Scientist: Which surface of this Hymenobacter N-acetyltransferase does the nanobody cover?

Colleague: Mainly a helical face, plus a neighbouring loop and strands. The structures are models, so every effect on binding is a prediction too.

Scientist: The target sequence is: MLTQICRRRSPAAPQTPPFVLQPPTNQSLPMSIQHDSAAHRFTATQPEGTGELVYELPKTGVIDFVHTFVDEALRGQGVADELARAGLAYARAQHLKARTTCSFMASFAQRHHAEYADVLAA

The starting nanobody, our first reference, is: QVQLQESGGGLVQAGGSLRLSCAASGSTFSRYERTWYRQAPGKQREWVATMINGRITLYASSVEGRFTLSRDNAKNTVYLQMNSLKPEDTAVYYCNLTLRGRDYWGQGTQVTVSS

Backbone model:
């Protein structure tokens, strides 16, 4: 185990072109986050970059959020918080108990404990 | 007390579309999860899609690209637009509202997709 290092930003900044067109559909809210259950990750994708939340399934009934990462171009837009909400909503939807090995997720869960007590309780 | 009412289910041919509605009675709330689940006979209940705080949408991989969540805040209603329906989408669809960790459920609406 495990020192996990939960990074909320990408080490790689310069991939996104500066020019961004207004997409016709999901430019508006709500934001869409893709869940890849085979890869155990949630991904927020924008033209400027990505954010991701990675989890493990250490035993039946338990999900552990182990890594959070957001490209620098997306910082300041609440992307990590949106990923955290997506992950915890998924845990609720699947009747899983959530662990937060990732320090960002642990902090998020603490700040929003009343909203997620049902998935965070042991 | 919050009550949820689903509507919009029915019989449709494969390839067709339906729009489900989930109306919530009671106070407007700013922090919530509105979730659609479905359950086919003999199968476990399956998560379909979730809208978080009216802003974030999540979709199960089996429906992504075909189903779209939307909302009408004036009517306190969340919609599930279901396009390109397949026989395997046949199920009872349940609306759920999670508010401060408490769940509220509708009674479900039947969707039947014929081949």
């Amino acid at each position: 185990m495990l020192t996990q290092i939960c990074r909320r930003r990408s080490p790689a900044a310069p991939q996104t072109p500066p020019f961004v067109l207004q997409p016709p559909t999901n430019q508006s809210l709500p934001m869409s986050i893709q869940h890849d259950s085979a890869a155990h990750r949630f991904t927020a994708t924008q033209p400027e970059g990505t954010g991701e939340l990675v989890y493990e399934l250490p035993k039946t009934g338990v999900i552990d959020f182990v890594h959070t990462f957001v490209d620098e171009a997306l910082r300041g837009q609440g992307v990590a918080d949106e990923l955290a909400r997506a992950g915890l909503a998924y845990a609720r939807a699947q009747h899983l108990k959530a662990r937060t090995t990732c320090s960002f997720m642990a902090s998020f869960a603490q700040r929003h404990h009343a909203e997620y007590a049902d998935v965070l309780a042991a | 007390q919050v009550q949820l009412q689903e509507s919009g289910g029915g019989l449709v041919q494969a390839g067709g579309s339906l729009r489900l509605s989930c109306a919530a009675s009671g106070s407007t709330f700013s922090r919530y999860e509105r979730t659609w689940y479905r359950q086919a006979p003999g199968k476990q209940r399956e998560w379909v899609a979730t809208m978080i705080n009216g802003r974030i949408t999540l979709y199960a991989s089996s429906v992504e690209g075909r189903f779209t969540l939307s909302r009408d805040n004036a009517k306190n209603t969340v919609y599930l637009q279901m396009n390109s329906l397949k026989p395997e989408d046949t199920a009872v669809y349940y609306c759920n509202l999670t508010l401060r960790g408490r769940d509220y459920w509708g009674q479900g609406t039947q969707v039947t997709v014929s081949s």

Numbering runs sequentially along each chain, without an antibody scheme. What does the binder mutation I56Y do?

Colleague: I56, in CDR2, rests against target I33 and E82. Tyrosine is predicted to diminish binding sharply. No reliable pose emerges, perhaps because the ring needs more room than this spot offers.

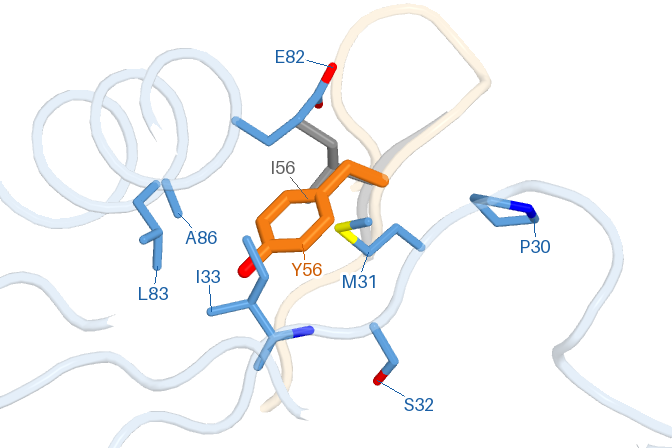
I56Y, overlaid on the earlier pose near target I33 and E82, with the old side chain gray, the new one orange and target residues blue. Only one of the repeated predictions is pictured each time, with dashes for its possible hydrogen bonds; the description keeps to bonds found in a majority of the models.

Scientist: And T98I, in CDR3?

Colleague: T98 lies against target R92. This step is predicted to diminish binding, and the pose becomes uncertain. A small polar residue may suit that charged neighbour better than a larger hydrocarbon does.

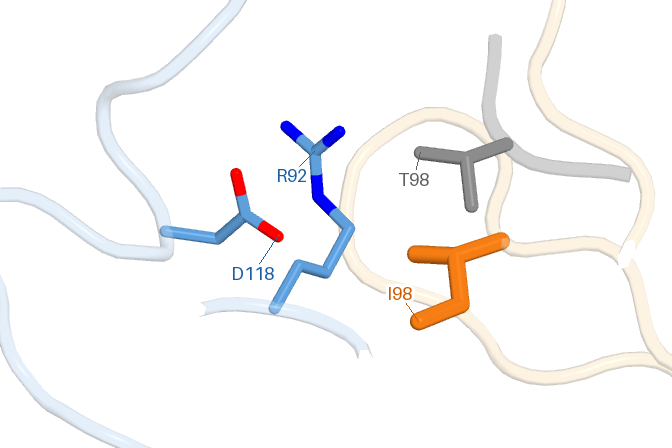
T98I beside target R92 and D118.

Scientist: What about R31K+N53L?

Colleague: R31, in CDR1, forms a salt bridge with target E115 and a hydrogen bond with H112, while sitting near the positive R85. N53, in CDR2, grazes R85. Together the mutations are predicted to diminish binding, with no dependable pose. Lysine may not reproduce arginine's hydrogen bonding, but either mutation could be responsible.

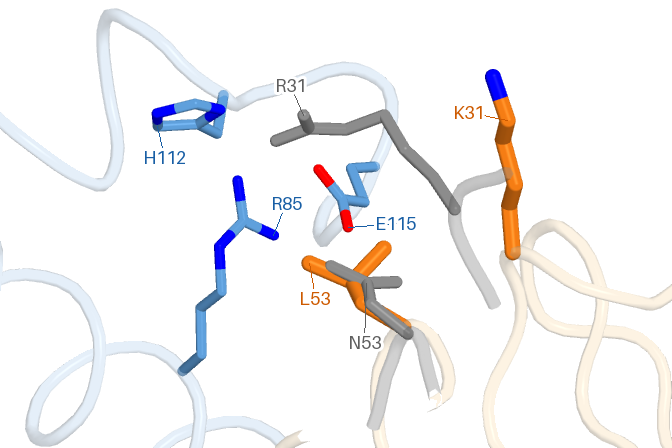
R31K+N53L with target R85, H112 and E115.

Scientist: How does G54S+L58Y fare?

Colleague: Both are in CDR2. G54 brushes target P30, while L58 nestles against target I33, F42 and A86. The pair is predicted to diminish binding greatly, leaving the placement unresolved. Tyrosine might crowd that hydrophobic patch, or the loop might need glycine's flexibility.

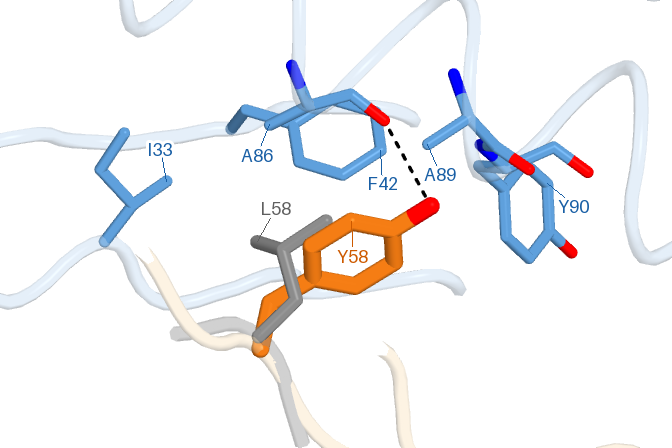
L58Y among target I33, F42, A86, A89 and Y90.

Scientist: Suppose we reverse a charge with E33R?

Colleague: Binder E33, in CDR1, sits against target A89 and makes a salt bridge with R92. Arginine is predicted to diminish binding severely. There is no trustworthy pose, but a positive charge would presumably turn attraction to R92 into repulsion.

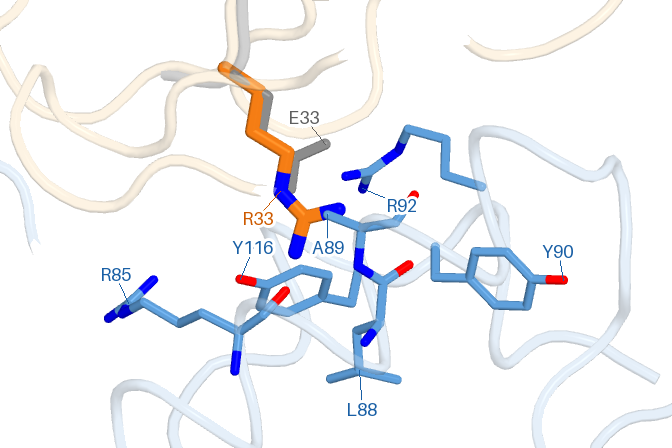
E33R, overlaid on the earlier pose near target A89 and R92.

Scientist: What happens with R55M+L58Y?

Colleague: R55, in CDR2, hydrogen-bonds backbone to backbone with target M31, and L58 occupies the patch at target I33, F42 and A86. This combination is predicted to diminish binding by a wide margin, and the models settle on no pose. L58Y is common to both pairs, which casts suspicion on its bulk, though it never appears alone.

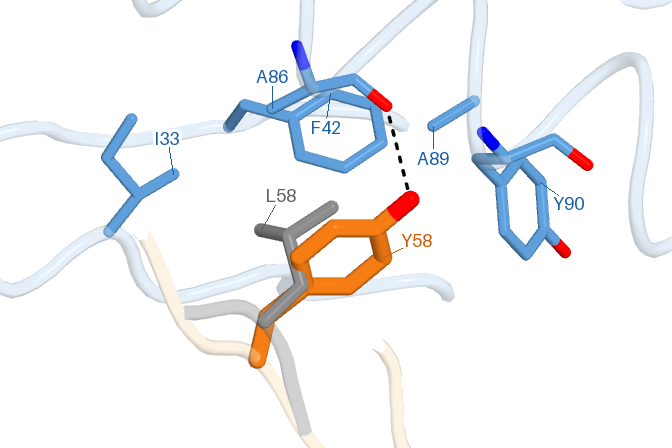
L58Y from the R55M+L58Y pair, near target I33, F42 and A86.

Scientist: And T50I?

Colleague: T50, in CDR2, has no consistent contact with the target. Isoleucine is predicted to boost binding substantially, so this becomes the reference. I50 packs against target A89, although binder L58 loses its contact with target I33. Alanine's tiny side chain leaves room on the helix, and isoleucine probably fills it with matching nonpolar surface.

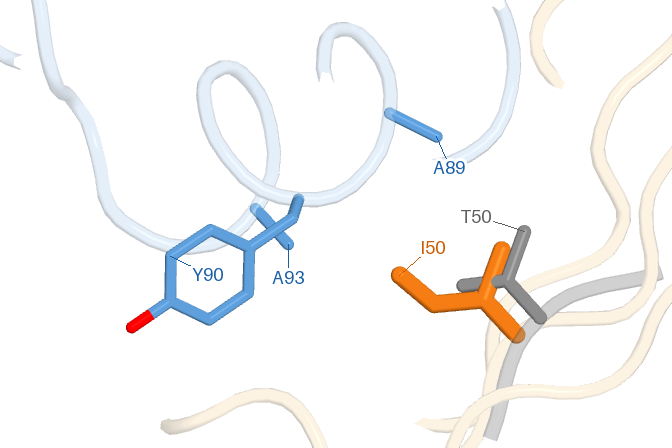
T50I facing target A89, Y90 and A93.

Scientist: With I50 in place, what does E33H do?

Colleague: It replaces the glutamate that touches target A89 and pairs with R92. Histidine is predicted to diminish binding markedly, and no convincing pose remains. Being mostly neutral, it probably cannot stand in for the salt bridge.

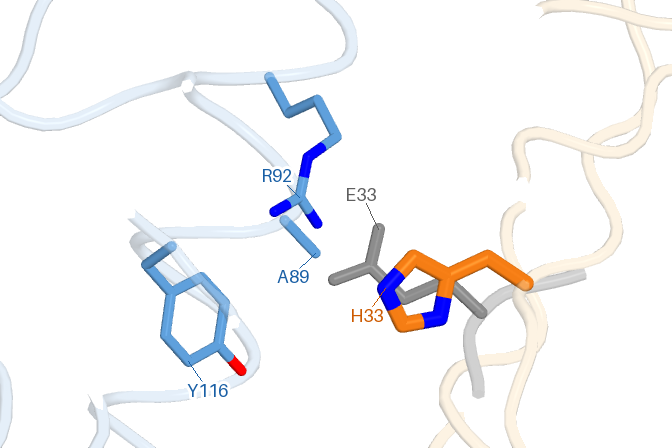
E33H near target A89, R92 and Y116.

Scientist: E33D keeps the charge. How does that compare?

Colleague: The contacts at stake are again target A89 and R92. Aspartate is predicted to diminish binding heavily. It only skims both residues, and binder R31 no longer sits near target R85. Aspartate is one carbon shorter, so the position seems to need reach as well as negative charge.

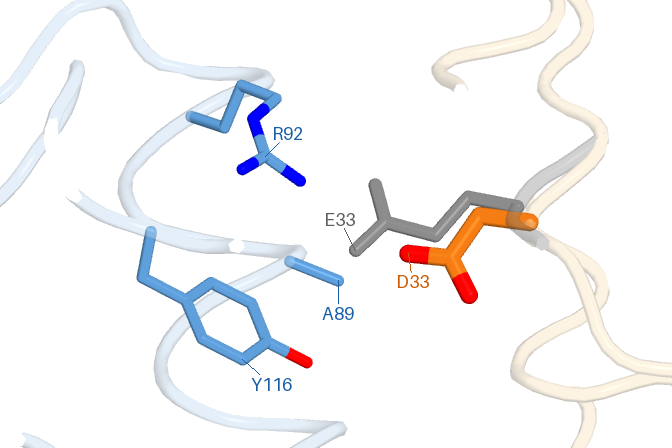
D33 replacing binder E33, with target A89, R92 and Y116.

Scientist: What about G101A, in CDR3?

Colleague: G101 makes only glancing contact with target E115 and D118. Alanine is predicted to boost binding and joins I50 in the reference. A101 rests against D118, and binder T57 gains a backbone hydrogen bond with target I33. The methyl group likely adds contact and may also steady the loop.

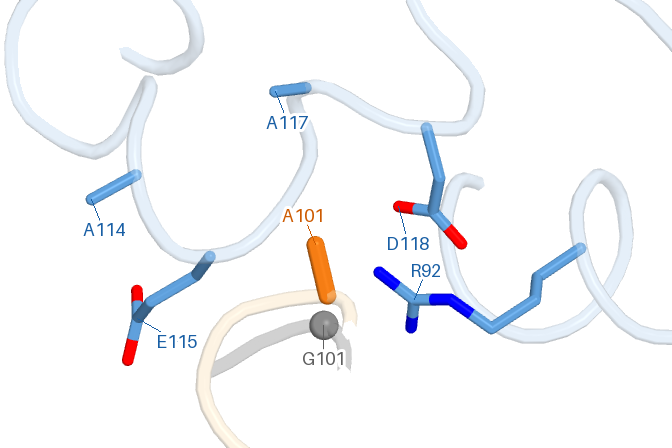
G101A near target E115, A117 and D118.

Scientist: And I50M?

Colleague: I50 packs against target A89. Methionine is predicted to diminish binding considerably. It reaches both A89 and A93, but the pose shifts. In the binder, Y37 gains a hydrogen bond to the backbone of target A93, and L58 meets target H35. Meanwhile, binder W47 loses target A93 and Q94, and binder E64 trades its hydrogen bond to target Q34 for simple packing. The longer chain apparently displaces its neighbours, so touching more residues need not mean fitting better.

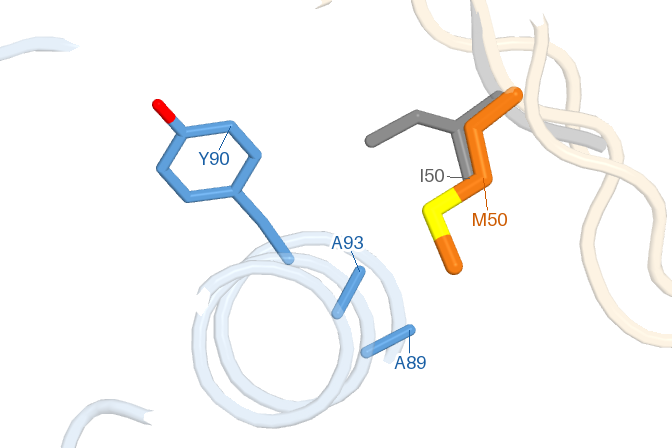
I50M near target A89, Y90 and A93, with the old binder overlaid on the new pose.

Scientist: What does the isomer swap I52L do?

Colleague: I52, in CDR2, lies across target R85, A86 and A89. Leucine is predicted to diminish binding. It touches the same residues, but binder T57 loses its backbone hydrogen bond to target I33. Moving the side-chain branch outward may subtly alter how the loop sits.

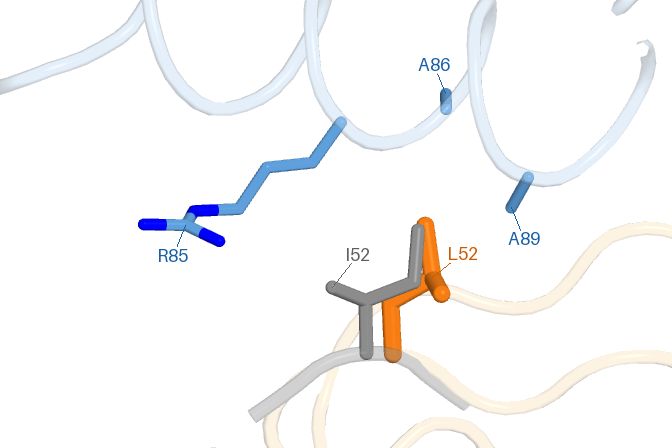
I52L against target R85, A86 and A89.

Scientist: And going back with I50T?

Colleague: That replaces the isoleucine resting on target A89. The reversal is predicted to diminish binding strongly. Threonine makes no lasting contact, and binder W47 slips off target Q94. With threonine apparently too small and polar, and methionine too long, a compact hydrophobe looks like the best fit.

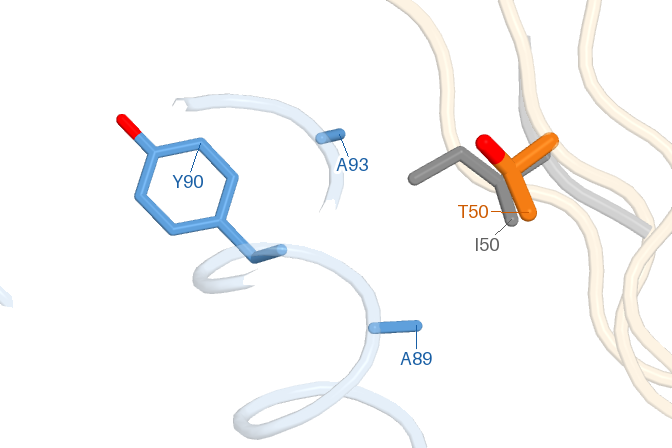
I50T facing target A89, Y90 and A93.

Scientist: How about R100E+D103Q, both in CDR3?

Colleague: R100 lightly touches target A114 and E115, and D103 has no stable partner on the target. The pair is predicted to boost binding, and the reference takes on both mutations. Q103 grazes target R92 and D118, while E100 sits near the similarly charged E115, which would normally be unfavorable. These contacts don't explain the gain, and neither mutation can be credited alone.

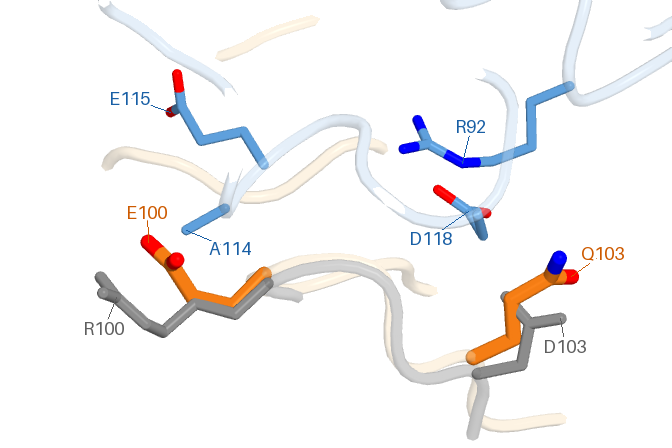
R100E+D103Q with target R92, A114, E115 and D118.

Scientist: What does N53R bring?

Colleague: N53 just brushes target R85. Arginine is predicted to leave binding essentially unchanged, so the reference keeps asparagine. R53 forms a salt bridge with target E115 but also presses against the positive R85. Attraction and repulsion may roughly cancel.

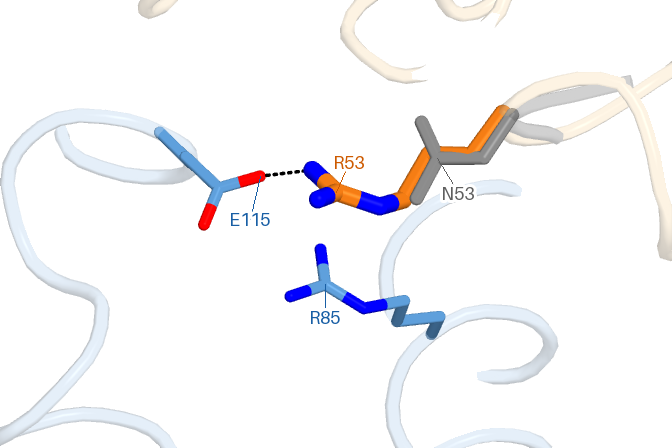
N53R with target R85 and E115.

Scientist: Does E33H behave differently in this newer reference?

Colleague: Binder E33 still contacts target A89 and bridges to R92. Once again, histidine is predicted to diminish binding steeply. It merely grazes target R92 and Y116, and binder E100 is no longer close to target E115. The CDR3 mutations evidently cannot make up for the missing salt bridge.

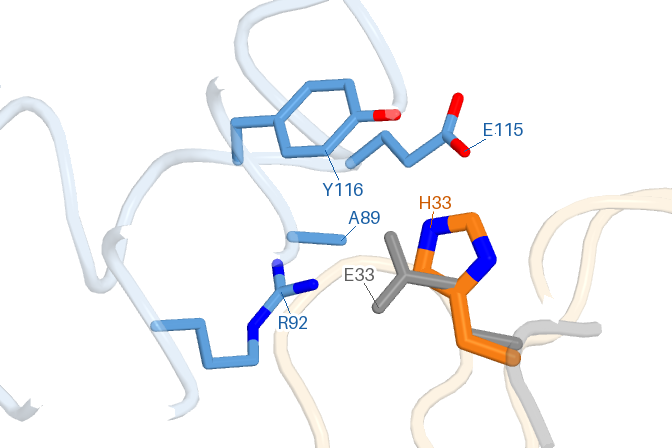
E33H with target A89, R92, E115 and Y116.

Scientist: And I56T?

Colleague: I56 leans on target I33 and E82. With threonine, predicted binding stays about level, and the reference retains isoleucine. T56 keeps the I33 contact and hydrogen-bonds to E82, while binder R55 picks up target Q27. The hydrogen bond may offset lost nonpolar surface. Given the tyrosine result, compact shape seems to matter more here than polarity.

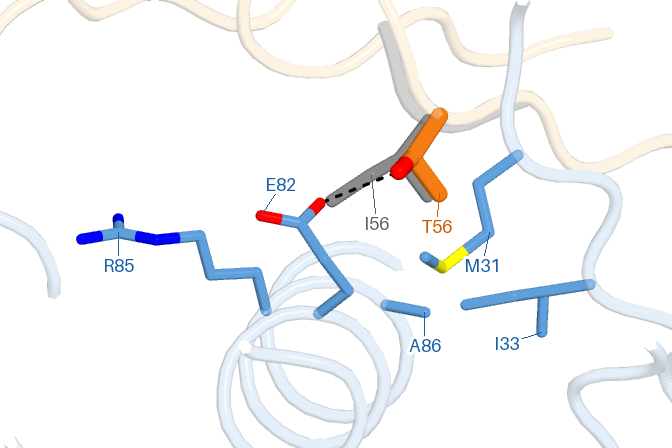
I56T near target M31, I33 and E82.

Scientist: Which design comes out best overall?

Colleague: The one carrying T50I+R100E+G101A+D103Q, which is predicted to bind far better than the start and has a confidently modelled interface.

Its sequence is: QVQLQESGGGLVQAGGSLRLSCAASGSTFSRYERTWYRQAPGKQREWVAIMINGRITLYASSVEGRFTLSRDNAKNTVYLQMNSLKPEDTAVYYCNLTLEARQYWGQGTQVTVSS

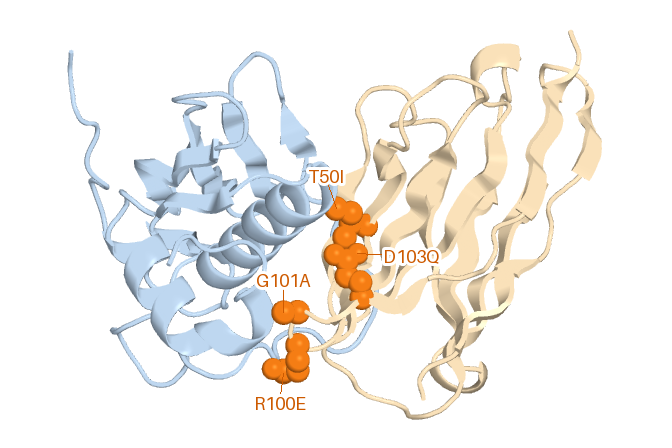
The final complex, with the target pale blue, the binder pale orange and side chains that differ from the start as orange spheres.

Scientist: So what does this target want from a binder?

Colleague: The predictions favor closely fitting hydrophobes over its alanine-rich helix. Binder I50 and I52 cover target A89, with I52 extending to R85 and A86. Framework residues W47 and Y37 meet target A93, and W47 also reaches Y90 and Q94. Binder L58 lies against target I33 and F42, and position 56 accepts a compact isoleucine or threonine.

Around that core, they favor a full-length glutamate at binder position 33 for target R92, with T98 alongside, and alanine at 101 against target D118. Binder R31 and R55 make salt bridges with target E115 and E82, though neither is tested alone, and E100 and Q103 are supported only as a pair.

They argue against shortening, neutralizing or reversing binder E33, against methionine or threonine at 50, and against leucine at 52 or isoleucine at 98. Tyrosine is also best avoided at 56 and, less certainly, at 58.